# Fitting an antibody to the CARD11 PDZ domain

How do you grip a surface that mixes positive charge, negative charge and grease? Our site, on the PDZ domain of human caspase recruitment domain-containing protein 11 (CARD11), spreads arginines, glutamates and hydrophobic side chains across helix, strand and loop. A binder has to repay each polar group for the water it displaces.

Here is the target: QHTTLNGDSLTSQLTLLGGNARGSFVHSVKPGSLAEKAGLREGHQLLLLEGCIRGERQSVPLDTCTKEEAHWTIQRCSGPVTLHYKVNH

And here is our starting antibody Fv: VH: QVQLQQSGPRLVRPSQTLSLTCAISGDSINIPGDAWSWIRQSPSRGLEWLGRTYLLSRWHNDYAVSVKSRITVNPDTSRNQFTLQLNSVTPEDTALYYCARDLDPIPPGILAYWGQGTLVTVSS VL: QSALTQPASVSGSPGQSITISCTGTSSFKIRDTYLTWYQQHPDKAPKVLLYYLNRRRSGVSSRFSGSKSGNTASLTISGLQAEDQADYHCSSLDSKRRAVFGGGTKLTVL

Backbone model:
Amino acid sequence: QHTTLNGDSLTSQLTLLGGNARGSFVHSVKPGSLAEKAGLREGHQLLLLEGCIRGERQSVPLDTCTKEEAHWTIQRCSGPVTLHYKVNH
Amino acid sequence: QVQLQQSGPRLVRPSQTLSLTCAISGDSINIPGDAWSWIRQSPSRGLEWLGRTYLLSRWHNDYAVSVKSRITVNPDTSRNQFTLQLNSVTPEDTALYYCARDLDPIPPGILAYWGQGTLVTVSS
Amino acid sequence: QSALTQPASVSGSPGQSITISCTGTSSFKIRDTYLTWYQQHPDKAPKVLLYYLNRRRSGVSSRFSGSKSGNTASLTISGLQAEDQADYHCSSLDSKRRAVFGGGTKLTVL
């Protein structure tokens, strides 16, 4: 599954689970946000981010990132960000 | 436009420490997410990535296994530069050394901007 | 010995297409998002041609394309031109995201 959101506000719409462990999981999603409306939910695993960083389209495998790495990757994006994710059961 | 300008000695004696500096213009090293790497190139071993430093909430380092016990890469934010320190050099460390900035530090390794190169000879 | 294997040299005539391979060893899996191709002319630093396996860097000719089959990535140069004569390097990341380069391929344009 995937959804496209405005990257400039994405870090205010969701938080990630973890510390130094690799793997990006949604910890919380702000109620009423575009991320919630697009279907992102607590427990979803983020797999890939596609976005524009420093004028170049980037594909960043978020499943290899720590929480800190994923946070700063998201914050560096300008314009639309596409998040690929899966629902864990 | 970012430019990387290298400096440092070109001749180093065995067992000494090789130190190189990479000065950055047109951009700031103190921007979270950017990664700054050292690479070397020799006829016998080709291109060899040595290590990087990068800022997230704090400064981090990654180093190649082959040099991990001898290498340090440090930012110097007050001078807008970063350094390579390679201890206990031998003639096998003779190479053309480059600094570079990654395009995307996560995942790193897309080396988009390169310094001019510094040929370092390790010899008595 | 590098975990990425490239042929030492490849040659072609102007106008032809050529392919340069980059194969991971049995213990080194190539991931699409980690695979980068560099072009290096004599006495110059490498420059990025393709990243993420097949995405061209801004300003790179569409004559350059990338693909992968199994654990072998390929750089294809169509419509070969004299200025394509250079060294070509592949790179990838290991499991700790440390960069690894192939041994390089010298392309000669006859």
């Amino acid at each position: 599954q995937h959804t496209t959101l405005n990257g400039d506000s994405l870090t205010s719409q969701l938080t990630l689970l973890g510390g130094n462990a690799r793997g990006s999981f949604v910890h919380s999603v702000k109620p009423g946000s575009l991320a919630e409306k697009a279907g992102l939910r607590e427990g979803h695993q983020l797999l890939l981010l596609e976005g524009c960083i420093r004028g170049e389209r980037q594909s960043v495998p978020l499943d290899t990132c720590t929480k800190e790495e994923a946070h700063w990757t998201i914050q560096r994006c300008s314009g639309p960000v596409t998040l690929h994710y899966k629902v864990n059961h | 436009q970012v430019q990387l300008q290298q400096s440092g000695p070109r001749l180093v004696r065995p067992s000494q420490t090789l130190s190189l500096t990479c000065a950055i213009s047109g951009d700031s090293i103190n921007i979270p997410g950017d990664a700054w790497s050292w690479i070397r190139q020799s006829p016998s071993r080709g291109l060899e990535w040595l290590g990087r430093t990068y800022l997230l909430s704090r400064w981090h380092n990654d180093y190649a296994v082959s040099v991990k016990s001898r290498i340090t890469v440090n930012p110097d934010t007050s001078r807008n530069q970063f350094t390579l320190q390679l201890n206990s050099v031998t003639p096998e460390d003779t190479a053309l050394y480059y600094c570079a900035r990654d395009l995307d530090p996560i995942p790193p390794g897309i080396l988009a901007y390169w310094g001019q190169g510094t040929l370092v000879t390790v010899s008595s | 010995q590098s975990a990425l294997t490239q042929p030492a040299s490849v040659s072609g005539s102007p106008g032809q297409s050529i392919t340069i391979s980059c194969t991971g060893t049995s213990s080194f899996k190539i991931r699409d998002t980690y695979l980068t191709w560099y072009q290096q002319h004599p006495d110059k630093a490498p420059k990025v041609l393709l990243y993420y396996l097949n995405r061209r860097r801004s300003g790179v000719s569409s004559r350059f394309s990338g693909s992968k089959s199994g654990n072998t990535a390929s750089l294809t140069i169509s419509g070969l031109q004299a200025e394509d004569q250079a060294d070509y390097h592949c790179s990838s990341l290991d499991s700790k995201r440390r960069a690894v380069f192939g041994g390089g391929t010298k392309l000669t344009v006859l």

Every structure and every verdict on binding here comes from computation, not measurement. Binder residues carry the label VH or VL, and unlabelled ones belong to the target. Numbering runs sequentially along each chain. We compare each variant with the baseline, the best design so far, and keep its mutations only if they improve on it.

## The strand and the helix

We begin with VL Tyr52Phe. The tyrosine lies against Gln58 and hydrogen-bonds to it. With phenylalanine, the binder is expected to bind less avidly. No reliable pose emerges, but the only thing removed is the hydroxyl, so its hydrogen bond probably matters.

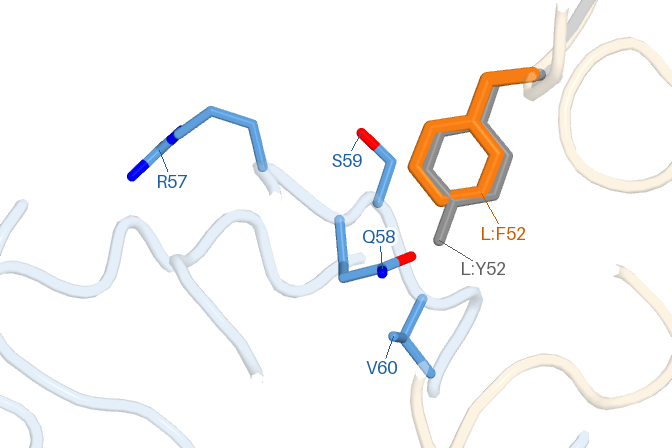
VL Tyr52Phe, laid onto the earlier pose near Gln58 and Ser59, with the old side chain gray, the new one orange and target residues blue. Each close-up shows one of several predicted models, with close polar atoms joined by dashes; the description keeps to bonds found in a majority of the models.

Next is VH Gly33Asp, where the glycine's backbone hydrogen-bonds to Arg76. Carrying aspartate, the binder is predicted to bind worse than the baseline. Its placement is uncertain, though the loop may need glycine's flexibility more than an extra charge.

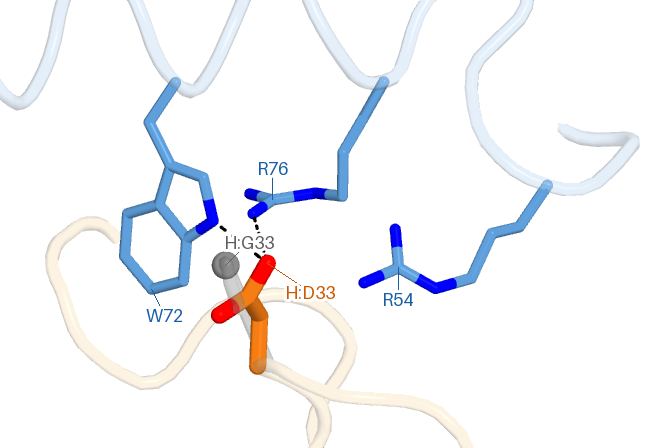
VH Gly33Asp beside the target's Arg54, Trp72 and Arg76.

VH Ile106 rests on Glu69. VH Ile106Tyr is worth a look, because it impairs predicted binding. Without a dependable structure we can only guess why: perhaps the hydroxyl is costly to bury here.

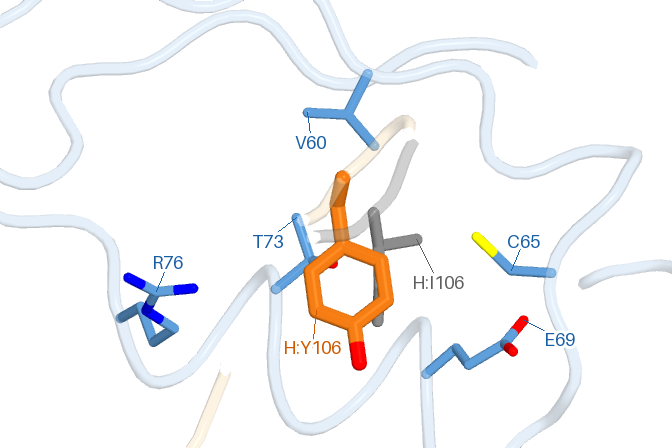
VH Ile106Tyr with the target's Val60, Cys65 and Glu69.

Now take VH Leu56Arg, VH His60Tyr and VH Asp104Ser together. The leucine touches Glu68, Glu69 and Trp72, the histidine hydrogen-bonds to Glu68, and the aspartate grazes Ile53 and Gln58. With these mutations, we expect weaker binding. The model settles on no clear arrangement, and we cannot assign the loss to any one change.

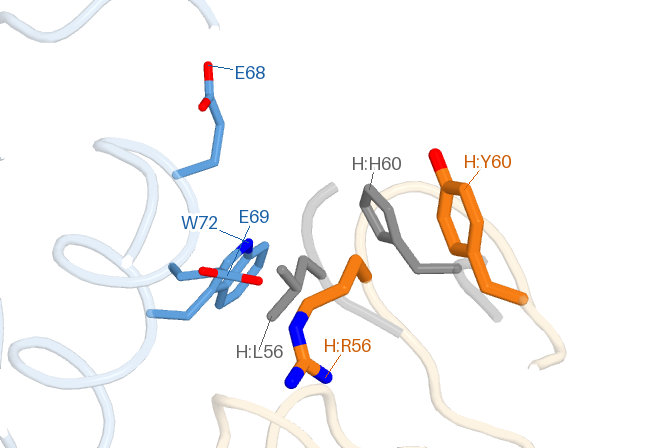
VH Leu56Arg and VH His60Tyr near the target's Glu68, Glu69 and Trp72.

## Aspartates in the VH loops

VH Asp104Thr changes only that aspartate at the edge of Ile53 and Gln58. Carrying it, the binder is predicted to bind better, and this becomes our baseline. The threonine settles against Gln58. Elsewhere, VH Asp27 pairs with Arg54, and VH Ile31 and the backbone of VH Pro32 reach Arg76, while VH Pro107 leaves Val60. Shedding a charge with no evident partner may make this loop easier to bury.

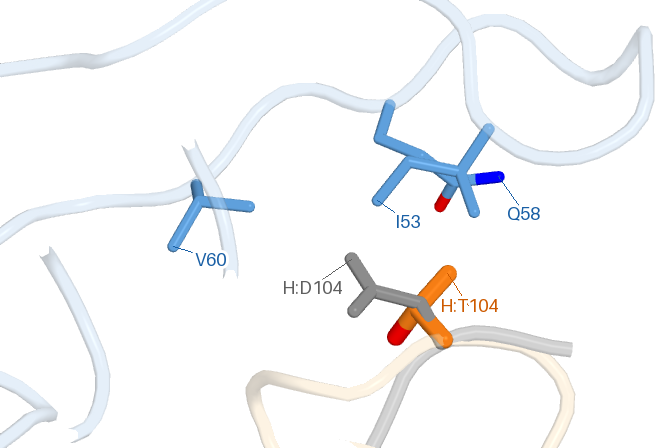
VH Asp104Thr beside the target's Ile53, Gln58 and Val60.

VH Asp34 forms salt bridges with Arg54 and Arg76. VH Asp34Ile deserves attention, because it severely impairs computed binding. We get no trustworthy pose, but a hydrocarbon cannot balance those arginines, which is the likely cost.

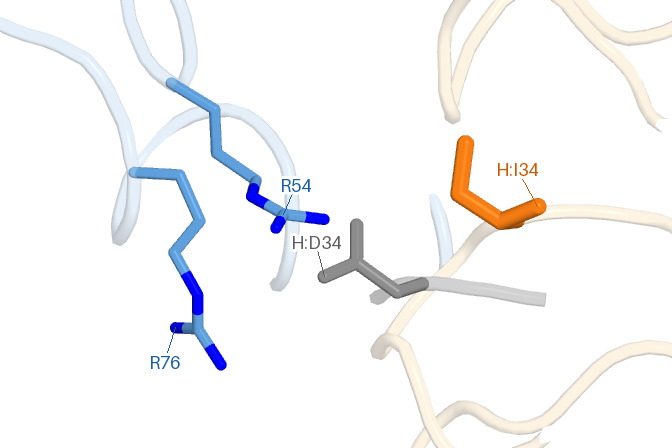
VH Asp34Ile with the target's Arg54 and Arg76.

## Around Glu68, Glu69 and Trp72

VH Leu56Val shortens the side chain covering Glu68, Glu69 and Trp72. With valine, the binder is expected to hold the target less tightly. The geometry is unresolved, though valine may simply lack the reach.

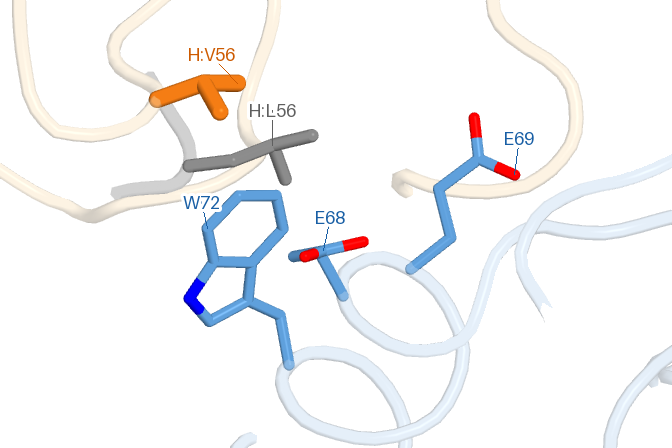
VH Leu56Val near the target's Glu68, Glu69 and Trp72.

Now we combine VH Ile31Trp, VH Leu56Arg and VL Arg31Tyr. The isoleucine touches Arg76, the leucine covers the same helical patch, and the original arginine pairs with Asp63. Carrying all three, the binder is predicted to bind worse than the baseline. VH Arg56 forms a salt bridge with Glu69 and still meets Trp72, but the new tryptophan only brushes Arg76 and the tyrosine finds no lasting partner. VH Ser57 also loses its hydrogen bonding to Glu68. These losses plausibly outweigh the gains.

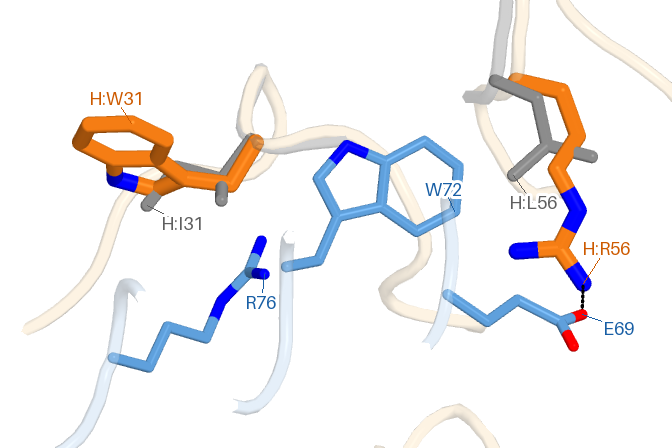
VH Leu56Arg and VH Ile31Trp near the target's Glu69, Trp72 and Arg76, with the old binder laid onto the new pose.

Consider VH Leu56Tyr, VL Tyr52Asn and VL Arg57Gly. In the baseline, the leucine lies on the helix, the tyrosine hydrogen-bonds to the backbone of Ser59, and the arginine skims Glu56. The combination is instructive, because it hardly moves predicted binding. VH Tyr56 covers the same patch and VL Asn52 keeps the hydrogen bond, while the glycine makes no stable contact. The replacements seem to preserve the jobs that matter.

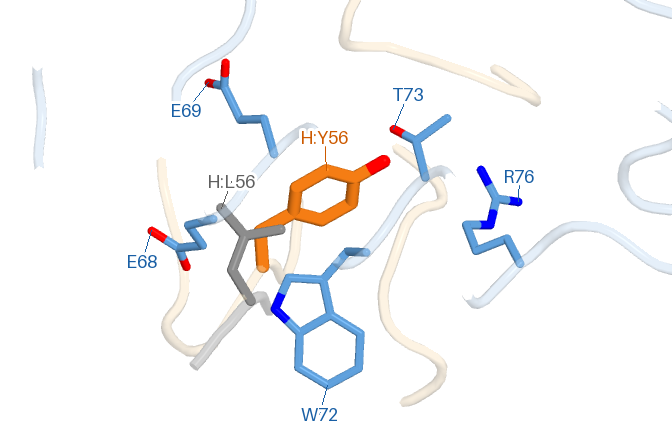
VH Leu56Tyr with the target's Glu68, Glu69 and Trp72.

## Along the strands, from Ile53 to Ser59

VH Pro105Val replaces a proline that leans on Ile53. With valine, the binder is expected to bind much as before. The valine has no persistent contact, suggesting that the touch on Ile53 contributes little in this baseline.

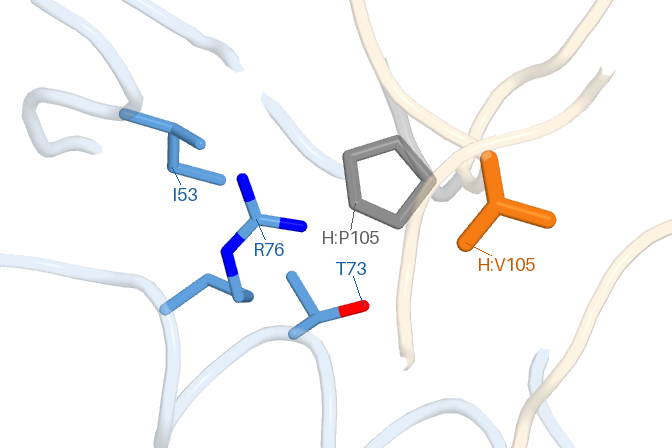
VH Pro105Val near the target's Ile53, Thr73 and Arg76.

Next door, VH Thr104Gln replaces the threonine lying against Gln58. Carrying glutamine, the binder is predicted to bind like the baseline, so threonine stays. Glutamine also meets Gln58, although contacts with Thr64 and Thr73 lapse elsewhere. That two different neutral residues serve equally supports the idea that aspartate's charge is the liability.

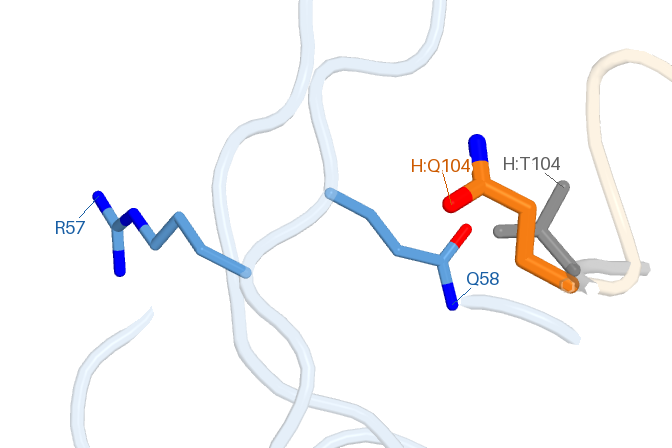
VH Thr104Gln beside the target's Arg57 and Gln58.

Now come VH Asp27Gln, VH His60Arg and VL Arg55Trp. The aspartate pairs with Arg54, the histidine just reaches Glu68, and the arginine hydrogen-bonds to the backbone of the target's Arg57. This set is worth a look, because it sharply weakens predicted binding. No credible pose tells us why. A lost salt bridge and added bulk are both candidates.

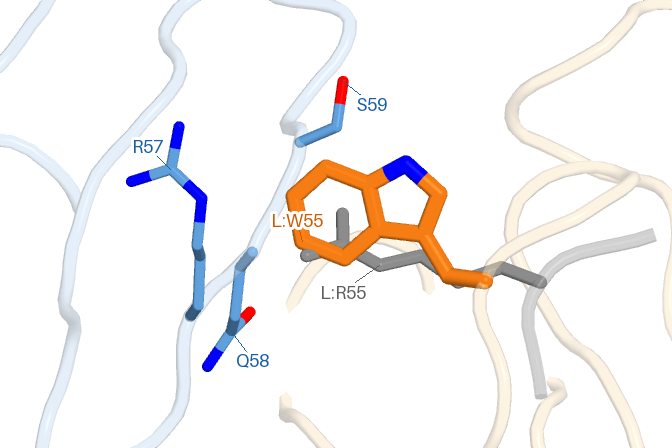
VL Arg55Trp with the target's Arg57, Gln58 and Ser59.

VL Arg55Gly, on its own, removes the side chain behind that hydrogen bond to the target's Arg57. With glycine, modelled binding stays about the same. The position loses its hold on the target, so losing this arginine is unlikely by itself to explain the previous result.

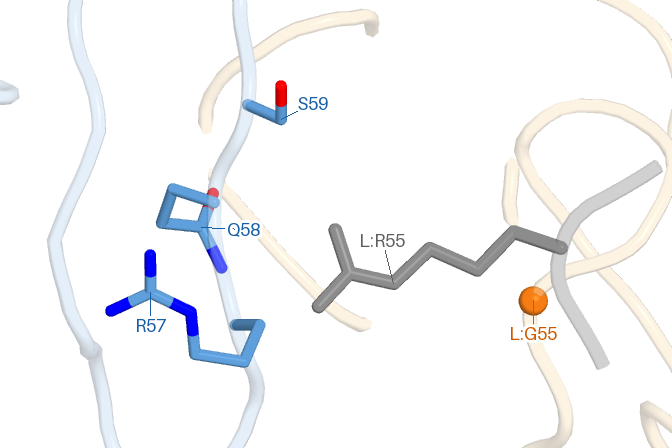
VL Arg55Gly with the target's Arg57, Gln58 and Ser59.

## Arg54, Arg76 and Pro61

Take VH Asp34Glu, VH His60Gln and VL Thr33Asp. The original aspartate bridges Arg54 and Arg76, the histidine grazes Glu68, and the threonine sits against Pro61. Carrying these mutations, the binder is predicted to bind far worse than the baseline, and it cannot be placed reliably. Glutamate may be too long for the arginines, or a charge beside Pro61 may be unwelcome. This variant cannot separate the possibilities.

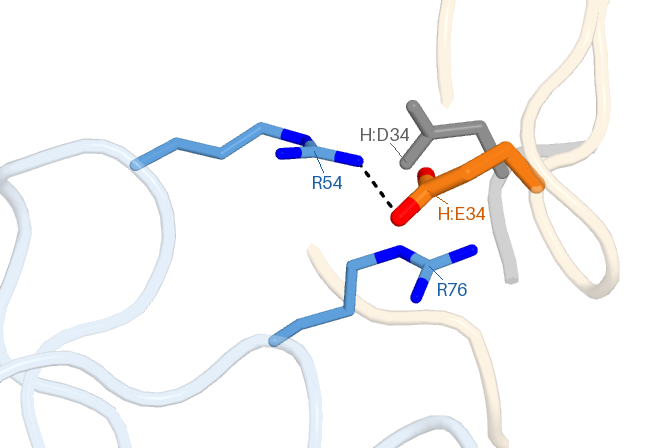
VH Asp34Glu near the target's Arg54 and Arg76.

## From Val60 and Cys65 to the helix face

VH Ile106 now touches Val60, Cys65, Glu69 and Thr73. VH Ile106Phe deserves attention, because it improves predicted binding, and it joins the baseline. The ring lies against Cys65 and Glu69, and VL Arg55 gains a hydrogen bond to Ser59. A flat, nonpolar surface seems to suit this spot. The contrast with tyrosine points to the hydroxyl, although that comparison spans different baselines.

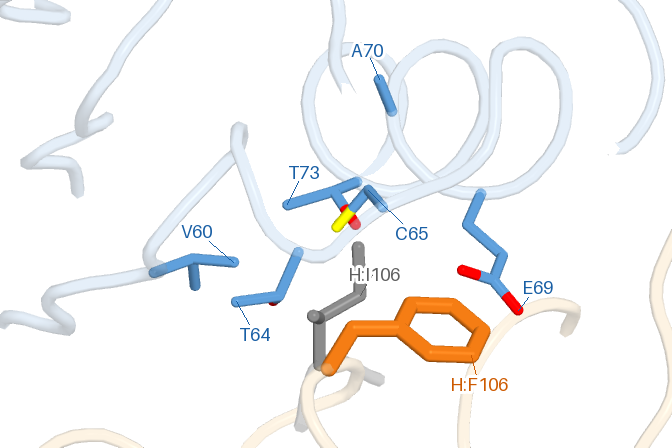
VH Ile106Phe among the target's Val60, Cys65, Glu69 and Thr73.

Now we combine VH Leu56Arg, VH Arg58Ser and VH Pro108Ser. The leucine covers Glu68, Glu69 and Trp72, while the other two have no regular partner on the target. With these mutations, the binder is expected to bind far more avidly, and all three enter the baseline. VH Arg56 forms a salt bridge with Glu68 and lies along Trp72. VH Leu103 engages Gln58 and VH Pro105 reaches Trp72, although VH Ser57 lets go of Glu68 and VH Ile31 of Arg76.

Arginine's long stem and charged tip look well matched to this patch. But remember that the same mutation appears in two variants with weaker predicted binding. The serines may help by removing a nearby positive charge and letting CDR-H3 resettle, so the credit belongs to the set.

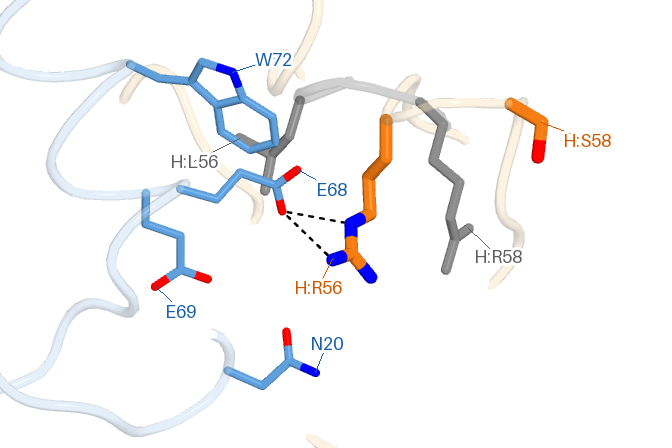
VH Leu56Arg and VH Arg58Ser with the target's Asn20, Glu68, Glu69 and Trp72.

VH Phe106Pro replaces a ring that now spans Val60, Cys65, Glu69 and Trp72. Carrying proline, the binder is predicted to bind far worse than the baseline. Proline scarcely reaches Glu69, VH Leu103 loses its backbone hydrogen bond to Gln58, and VH Pro105 leaves Ile53 and Trp72. The mutation probably both empties the site and distorts the loop.

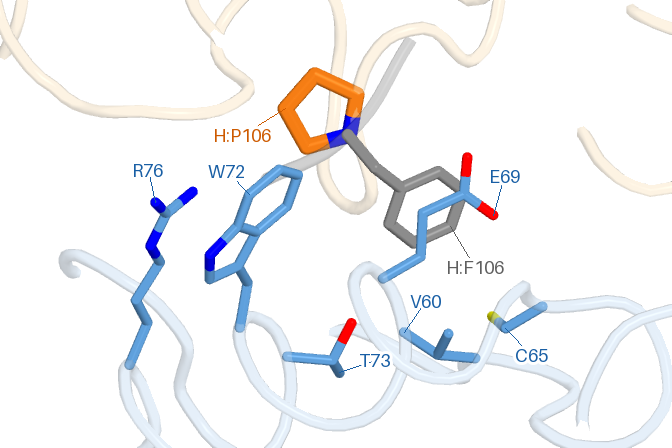
VH Phe106Pro among the target's Val60, Cys65, Glu69 and Trp72.

## The whole interface

The best design carries Leu56Arg, Arg58Ser, Asp104Thr, Ile106Phe and Pro108Ser, all in VH. It is predicted to bind far better than the start, with a confidently modelled interface.

Here is its sequence: VH: QVQLQQSGPRLVRPSQTLSLTCAISGDSINIPGDAWSWIRQSPSRGLEWLGRTYLRSSWHNDYAVSVKSRITVNPDTSRNQFTLQLNSVTPEDTALYYCARDLTPFPSGILAYWGQGTLVTVSS VL: QSALTQPASVSGSPGQSITISCTGTSSFKIRDTYLTWYQQHPDKAPKVLLYYLNRRRSGVSSRFSGSKSGNTASLTISGLQAEDQADYHCSSLDSKRRAVFGGGTKLTVL

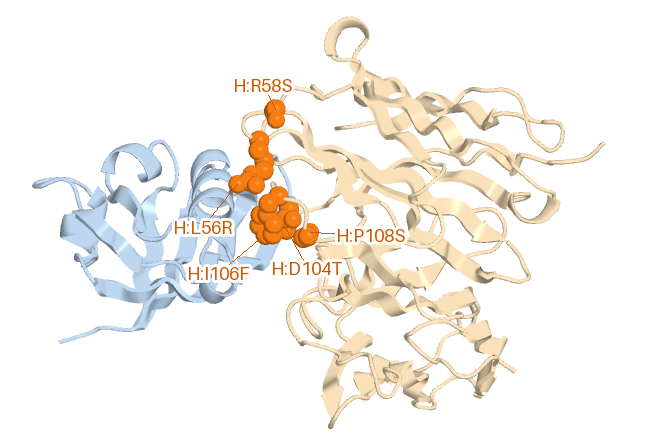
The final complex, with the target pale blue, the binder pale orange and side chains that differ from the start as orange spheres.

So what does this target want? The predictions favor an aspartate at VH 34 to meet Arg54 and Arg76, a nonpolar aromatic ring at VH 106 against Cys65 and Glu69, and a neutral polar residue at VH 104. At VH 56 they favor enough length to reach Trp72, with arginine pairing with Glu68 when serines occupy VH 58 and VH 108. They also lean toward glycine at VH 33 and a side chain able to hydrogen-bond at VL 52, whereas VH Pro105 and VL Arg55 appear replaceable in the baseline where each is changed alone.

The same predictions argue against removing the acid at VH 34, adding one at VH 33, shortening VH 56, or putting tyrosine or proline at VH 106.